Editing a nanobody against an archaeal winged helix-turn-helix protein

The target is a winged helix-turn-helix domain-containing protein from Archaea.

Target sequence: MGTDRDRVWAGVLRVSNEQAGFSIEEISRVCEELFGEDAPSRDTIDDTVATMIEWNVLESFGFNGGVTYYIRNDEDINP

Starting nanobody, the binder, numbered sequentially along the chain: QVQLQESGGGLVQPGGSLTLSCAASGYTSSIALVGWFRQAPGKENEGVAAITSSRGLTTYADSVKGRFTISRDNAKDTVYLRMNSLKPEDTAIYYCASKDRGLKYSPDFDYWGQGTQVTVSS

Structures and outcomes alike are computed estimates, whether an interface is said to improve, deteriorate or hold steady; none was measured.

The first variant joined L33I in CDR1 to G102R in CDR3, and the modelled interface was essentially unchanged, so the start remained the best design so far. L33 had lain against F61 and I71, two strand residues of the target; I33 kept only F61. At 102, a backbone hydrogen bond to the target's E59 disappeared, and R102 found no lasting partner. New contacts elsewhere, including a salt bridge from the binder's R55 to the target's D74, may have offset these losses.

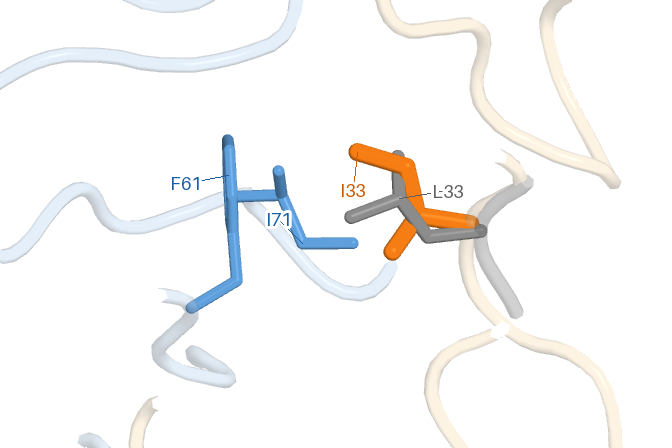
L33I in the binder, with the old side chain in gray, the new one in orange and the target's F61 and I71 in blue. Each close-up shows one of several predicted models, with close polar atoms joined by dashes; the text counts only contacts that most of the models share.

S54G, in CDR2, was tried alone, and the modelled interface held steady without gaining, so the edit was not kept. S54 had hydrogen-bonded to E75, near the end of the target chain, while G54, with no side chain, only grazed it. The neutral result suggests that this polar contact contributed little.

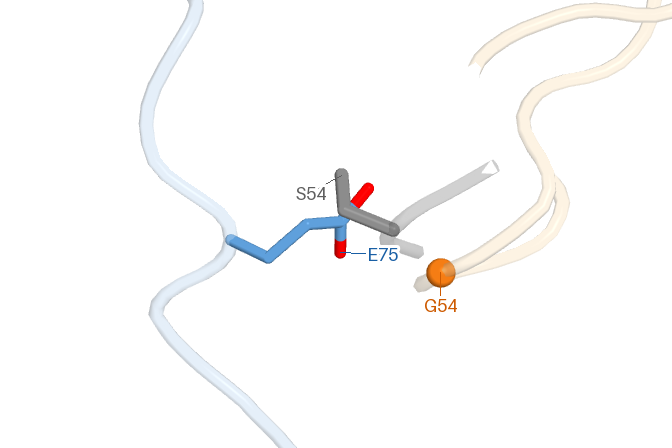
S54G in the binder, near the target's E75.

A32M in CDR1 was combined with L57I in CDR2. The modelled interface neither improved nor deteriorated clearly, and the best design so far stayed in place. M32 settled against the target's E59, which A32 had hardly met, and I57 still covered A20 as L57 had. A backbone hydrogen bond from the binder's G47 to the target's N64 was lost. Leucine and isoleucine are similar in size and both nonpolar, which probably explains the preserved contact at 57.

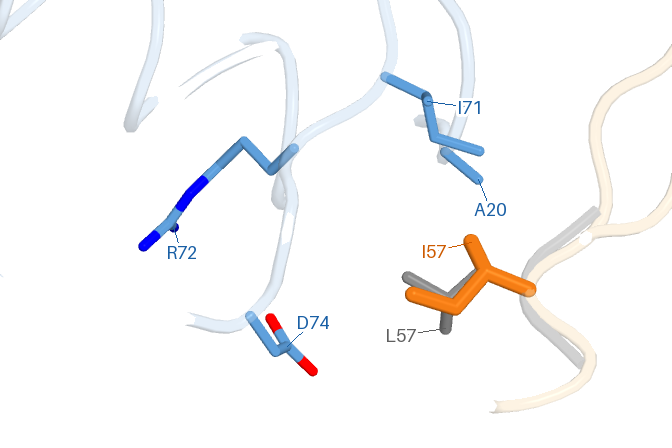
L57I with the old binder laid onto the new pose, showing the target's A20, I71, R72 and D74.

Next came T58Y in CDR2 plus G102P in CDR3. The modelled interface deteriorated, and neither edit was carried forward. In the best design so far, T58 and the target's A20 were joined backbone to backbone, and the backbone of G102 bonded to E59. The variant's predicted placement was too uncertain to show what replaced those bonds. Proline has no backbone N-H to offer, a possible handicap at 102, but the pair cannot be separated.

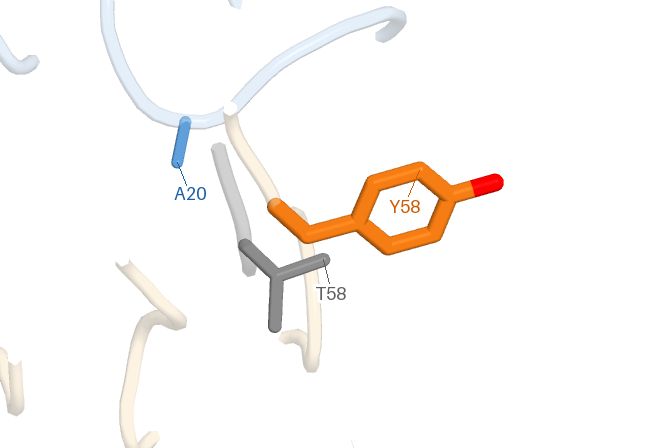
T58Y in the binder, beside the target's A20.

D100V, a single edit in CDR3, left the modelled interface about where it was, and D100 was retained. Both side chains made only slight contact with the target's E59. Exchanging a negative charge for a nonpolar group therefore had little visible effect, probably because the position sits at the margin of the interface.

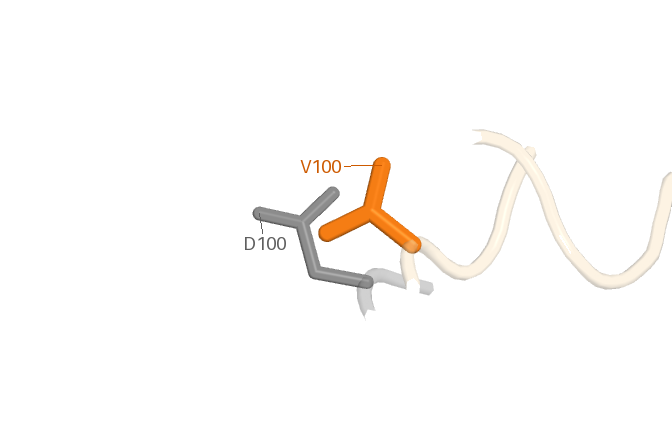
D100V in the binder, with no target residue close enough to be drawn.

L33I returned, this time with S106N in CDR3. Again the modelled interface showed no clear change, and the pair was set aside. I33 kept its contact with the target's F61 but lost I71, as before. The backbone hydrogen bond from S106 to S60 gave way to a light touch by N106. The contacts show small losses, yet the predicted outcome did not register them.

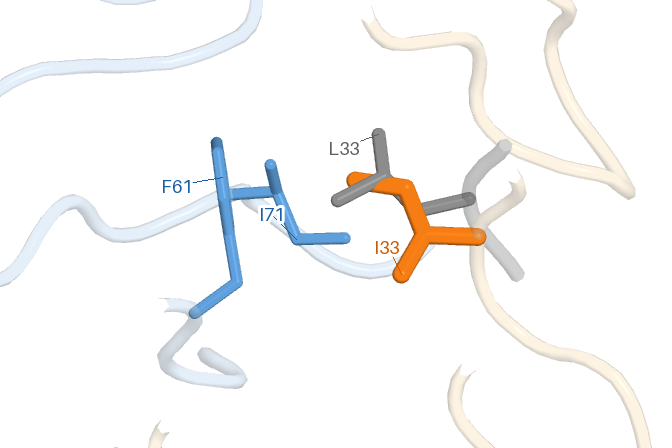
L33I in the binder, beside the target's F61 and I71.

T52S, alone in CDR2, improved the modelled interface, and S52 became part of the best design so far. The edit removes one methyl group and keeps the hydroxyl. Before and after, residue 52 only brushed the target's A20 and I71, so the listed contacts do not explain the gain.

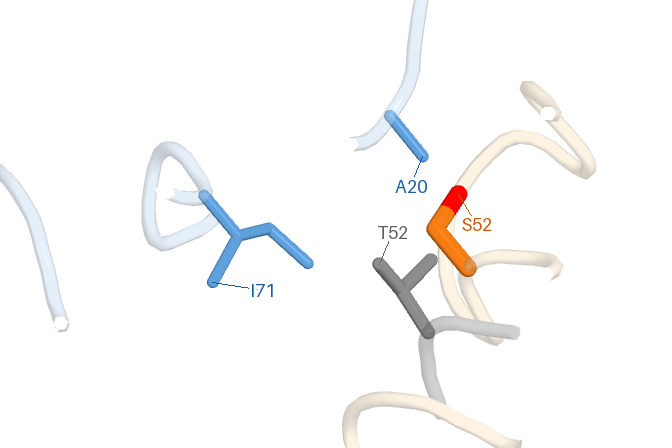
T52S in the binder, near the target's A20 and I71.

S52W then placed a large aromatic ring at the same position. The modelled interface deteriorated greatly, and S52 stayed. The small serine had lightly touched A20 and I71, whereas the tryptophan variant gave no placement reliable enough for reading contacts. Since this edit was made alone, the result belongs to it; the likeliest reason is size, with too little room for so bulky a side chain.

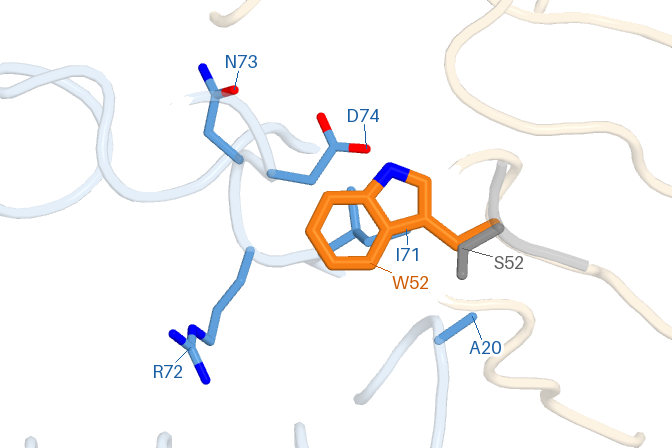
S52W in the binder, with the target's A20, I71, R72, N73 and D74.

L57K in CDR2 was paired with G102I in CDR3, and the modelled interface deteriorated, leaving the best design so far as it was. L57 had rested on the target's N17, Q19 and A20, and the backbone of G102 had bonded to E59. No dependable pose emerged to show the new contacts. Lysine's charge may suit the nonpolar contact with A20 poorly, though G102I could equally be responsible.

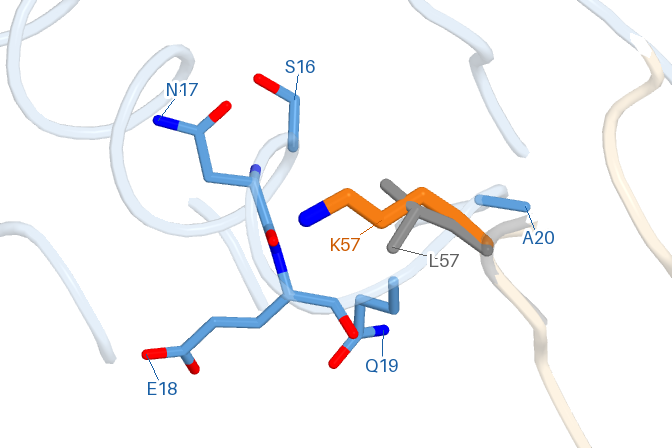
L57K with the variant laid onto the earlier design's pose, beside the target's S16, N17, E18, Q19 and A20.

T59M in CDR2 came with L103Q in CDR3. The modelled interface improved greatly, and both edits entered the best design so far. T59 had touched G21 and F63 and hydrogen-bonded to the backbone of G21. M59 gave up that bond but reached F61, F63 and Y69 as well as G21. At 103, the backbone gained a hydrogen bond to E59. A long, nonpolar methionine plausibly suits the target's aromatic cluster, but the two edits' shares of the gain remain unknown.

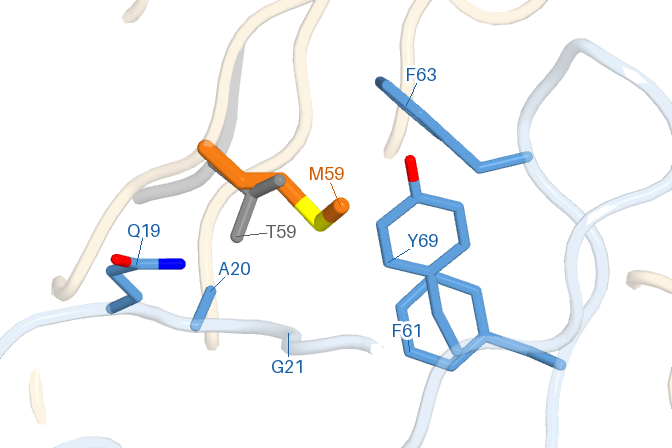
T59M in the binder, with the target's Q19, A20, G21, F61, F63 and Y69.

L33M in CDR1 and F109N in CDR3 were tested together. The modelled interface deteriorated greatly, and both were dropped. M33 kept F61 and I71 and added A20, while N109 still met F61, as F109 had. There was even a new backbone hydrogen bond from S106 to the target's S60. The contact list alone therefore does not account for the decline; replacing an aromatic ring with a polar side chain opposite F61 is one possible reason.

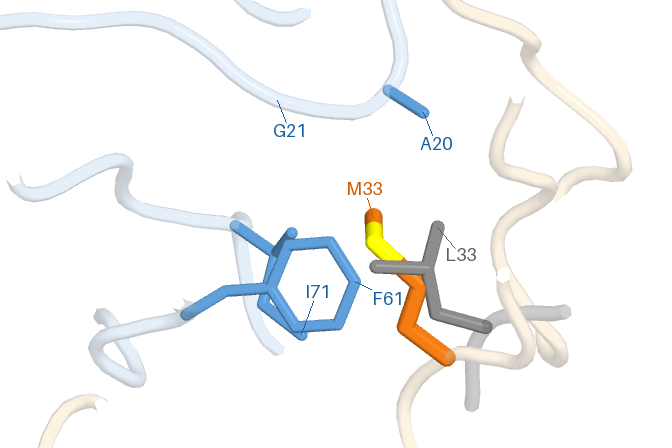
L33M in the binder, with the target's A20, G21, F61 and I71.

L33Q was combined with P107A, in CDR1 and CDR3. The modelled interface became much worse, and the best design so far was unchanged. Q33 retained F61 but lost I71. A107 also kept F61, while the backbone-to-backbone bond between position 107 and the target's G62 vanished, as did the one between T58 and A20. Polar glutamine probably suits the nonpolar F61 and I71 less well than leucine, but the pair does not isolate its effect.

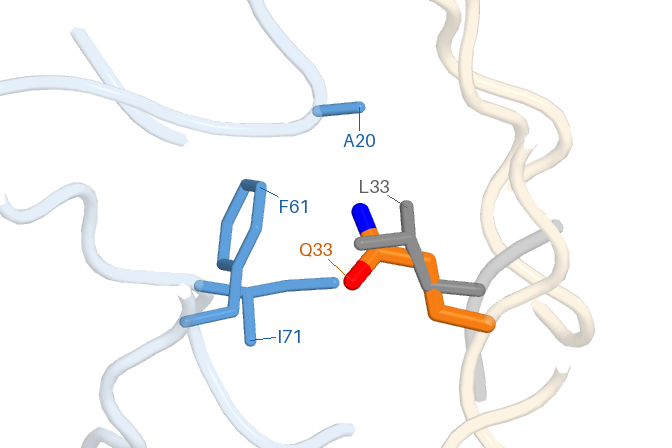
L33Q in the binder, near the target's A20, F61 and I71.

L57F in CDR2 joined G102H in CDR3, and the modelled interface deteriorated greatly, so neither was adopted. F57 left N17, E18 and Q19 for G21, F61 and I71, keeping A20. H102 exchanged the backbone bond to E59 for contact and a hydrogen bond with N56. Elsewhere, F37 lost F63, S54 lost its bond to D74, and R55 lost its bond to the backbone of S16. The larger ring at 57 may have disturbed its surroundings, but H102 changed too.

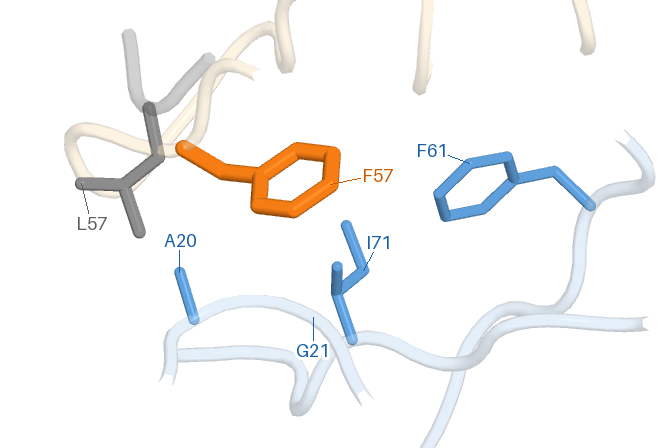
L57F with the old binder laid onto the new pose, beside the target's A20, G21, F61 and I71.

L33R in CDR1 was made with S54T in CDR2. The modelled interface again deteriorated greatly, and the edits were discarded. R33 gained a salt bridge with the target's E59 and still touched F61 and I71. T54 lay against D74 but lost the hydrogen bond S54 had made there. Bonds from R55 to the S16 backbone, and from the backbones of G102 and Q103 to E59, also went. A charged group beside F61 and I71 may cost more than its salt bridge returns.

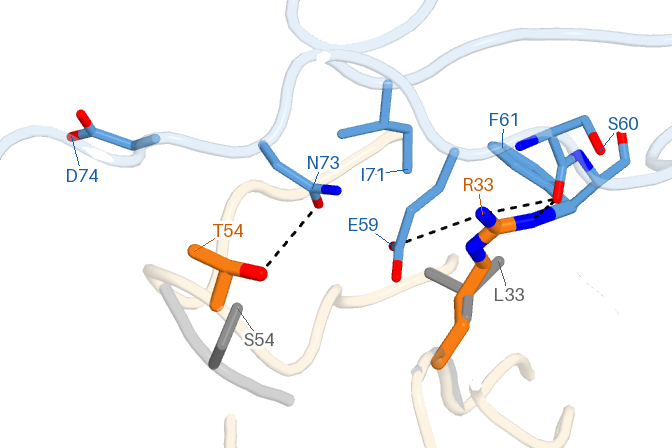
L33R and S54T with the old binder laid onto the new pose, showing the target's E59, S60, F61, I71, N73 and D74.

S106N and P107L, neighbors in CDR3, were introduced together. The modelled interface improved, and both joined the best design so far. L107 kept F61 and the backbone pairing with G62 while adding contact with S60; N106 made only light contact with S60 and F61. K104 gained a hydrogen bond to the backbone of I53, although the backbone bond from Q103 to E59 was lost. Leucine's flexible nonpolar side chain may fit F61 well, but the gain belongs to the pair.

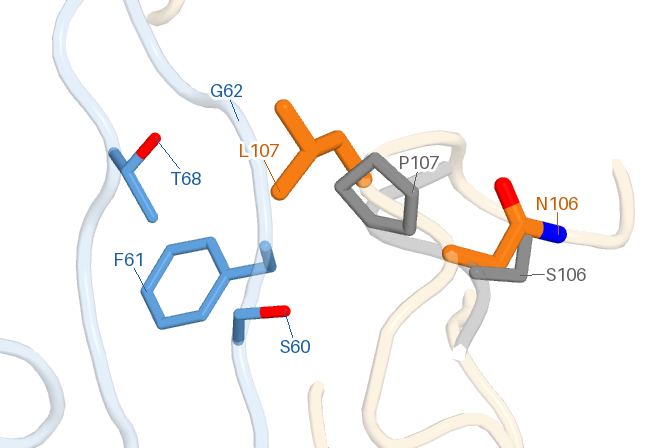
P107L and S106N in the binder, with the target's S60, F61, G62 and T68.

L57F was tried again, now with D100T in CDR3. The modelled interface deteriorated, and the best design so far kept L57 and D100. F57 touched the same target residues as leucine, N17, Q19 and A20, and T100 only grazed E59, as D100 had. Yet R55 lost its contact with N17, and K104 lost its bond to the I53 backbone. Phenylalanine's extra bulk may have contributed to these shifts, though D100T cannot be excluded.

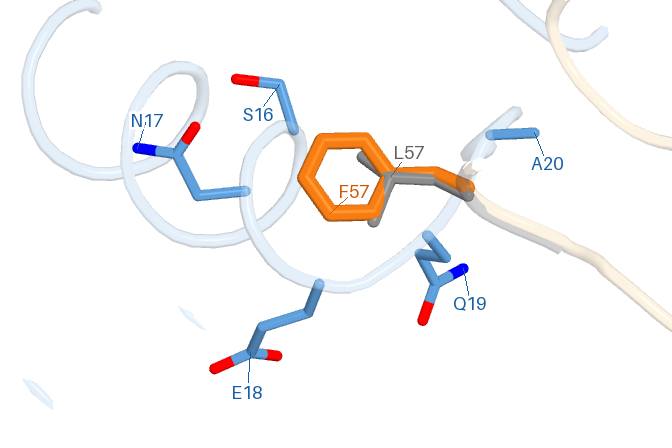
L57F in the binder, with the target's S16, N17, E18, Q19 and A20.

L33T in CDR1 was joined to F109I in CDR3. The modelled interface deteriorated greatly, and neither edit was carried forward. L33 had covered F61 and I71, and F109 had also met F61. The variant's pose was too uncertain to show what remained. Threonine is smaller and more polar than leucine, and isoleucine lacks an aromatic ring, so both could weaken the contact with F61.

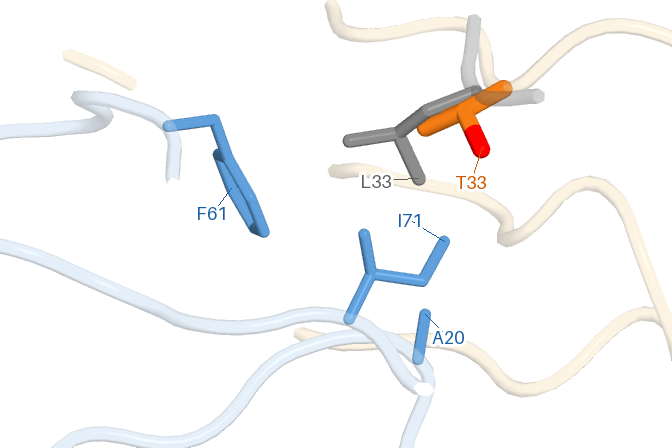
L33T with the variant laid onto the earlier design's pose, near the target's A20, F61 and I71.

The overall best design was the one carrying T52S, T59M, L103Q, S106N and P107L. Its modelled interface was greatly improved over the start.

Final nanobody: QVQLQESGGGLVQPGGSLTLSCAASGYTSSIALVGWFRQAPGKENEGVAAISSSRGLTMYADSVKGRFTISRDNAKDTVYLRMNSLKPEDTAIYYCASKDRGQKYNLDFDYWGQGTQVTVSS

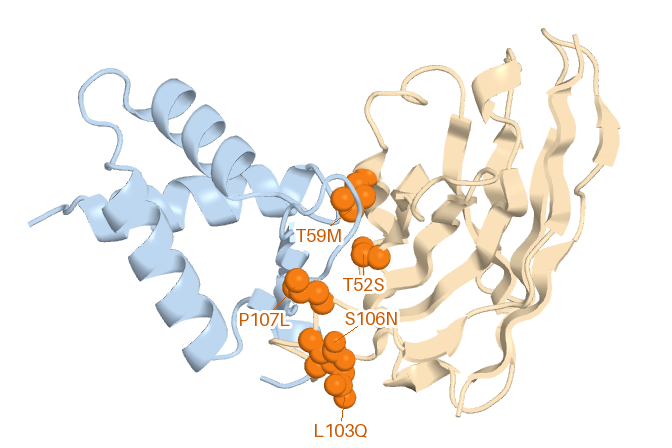
The whole final complex, with the target in pale blue, the binder in pale orange and the side chains that differ from the start as orange spheres.

What this target appears to want is a nonpolar surface over F61, I71, F63 and Y69, framed by backbone hydrogen bonds. At 33, the predictions favor leucine; isoleucine was tolerated in two pairs, while methionine, glutamine, arginine and threonine all appeared in much worse pairs. At 59, they favor a long nonpolar methionine, though it was tested only with L103Q. At 107, leucine did well beside S106N. F109 is best left aromatic, with the caution that both replacements were paired with edits at 33.

In CDR2, the clearest lesson is to keep 52 small: serine helped and tryptophan hurt, each tested alone. Leucine is the safest choice at 57, where isoleucine was neutral but the lysine and phenylalanine pairs declined. S54 tolerated glycine, so its hydrogen bond seems dispensable.

Around these contacts, the predictions favor preserving the backbone bonds of T58 to A20, G102 to E59 and position 107 to G62. Glycine looks prudent at 102: arginine was neutral in its pair, but proline, isoleucine and histidine all came in declining ones. K104, never edited, bonds to I53 and E54 in the final model and is worth leaving alone. Above all, avoid bulk at 52, and be wary of charge or polarity at 33, even when it brings a new salt bridge.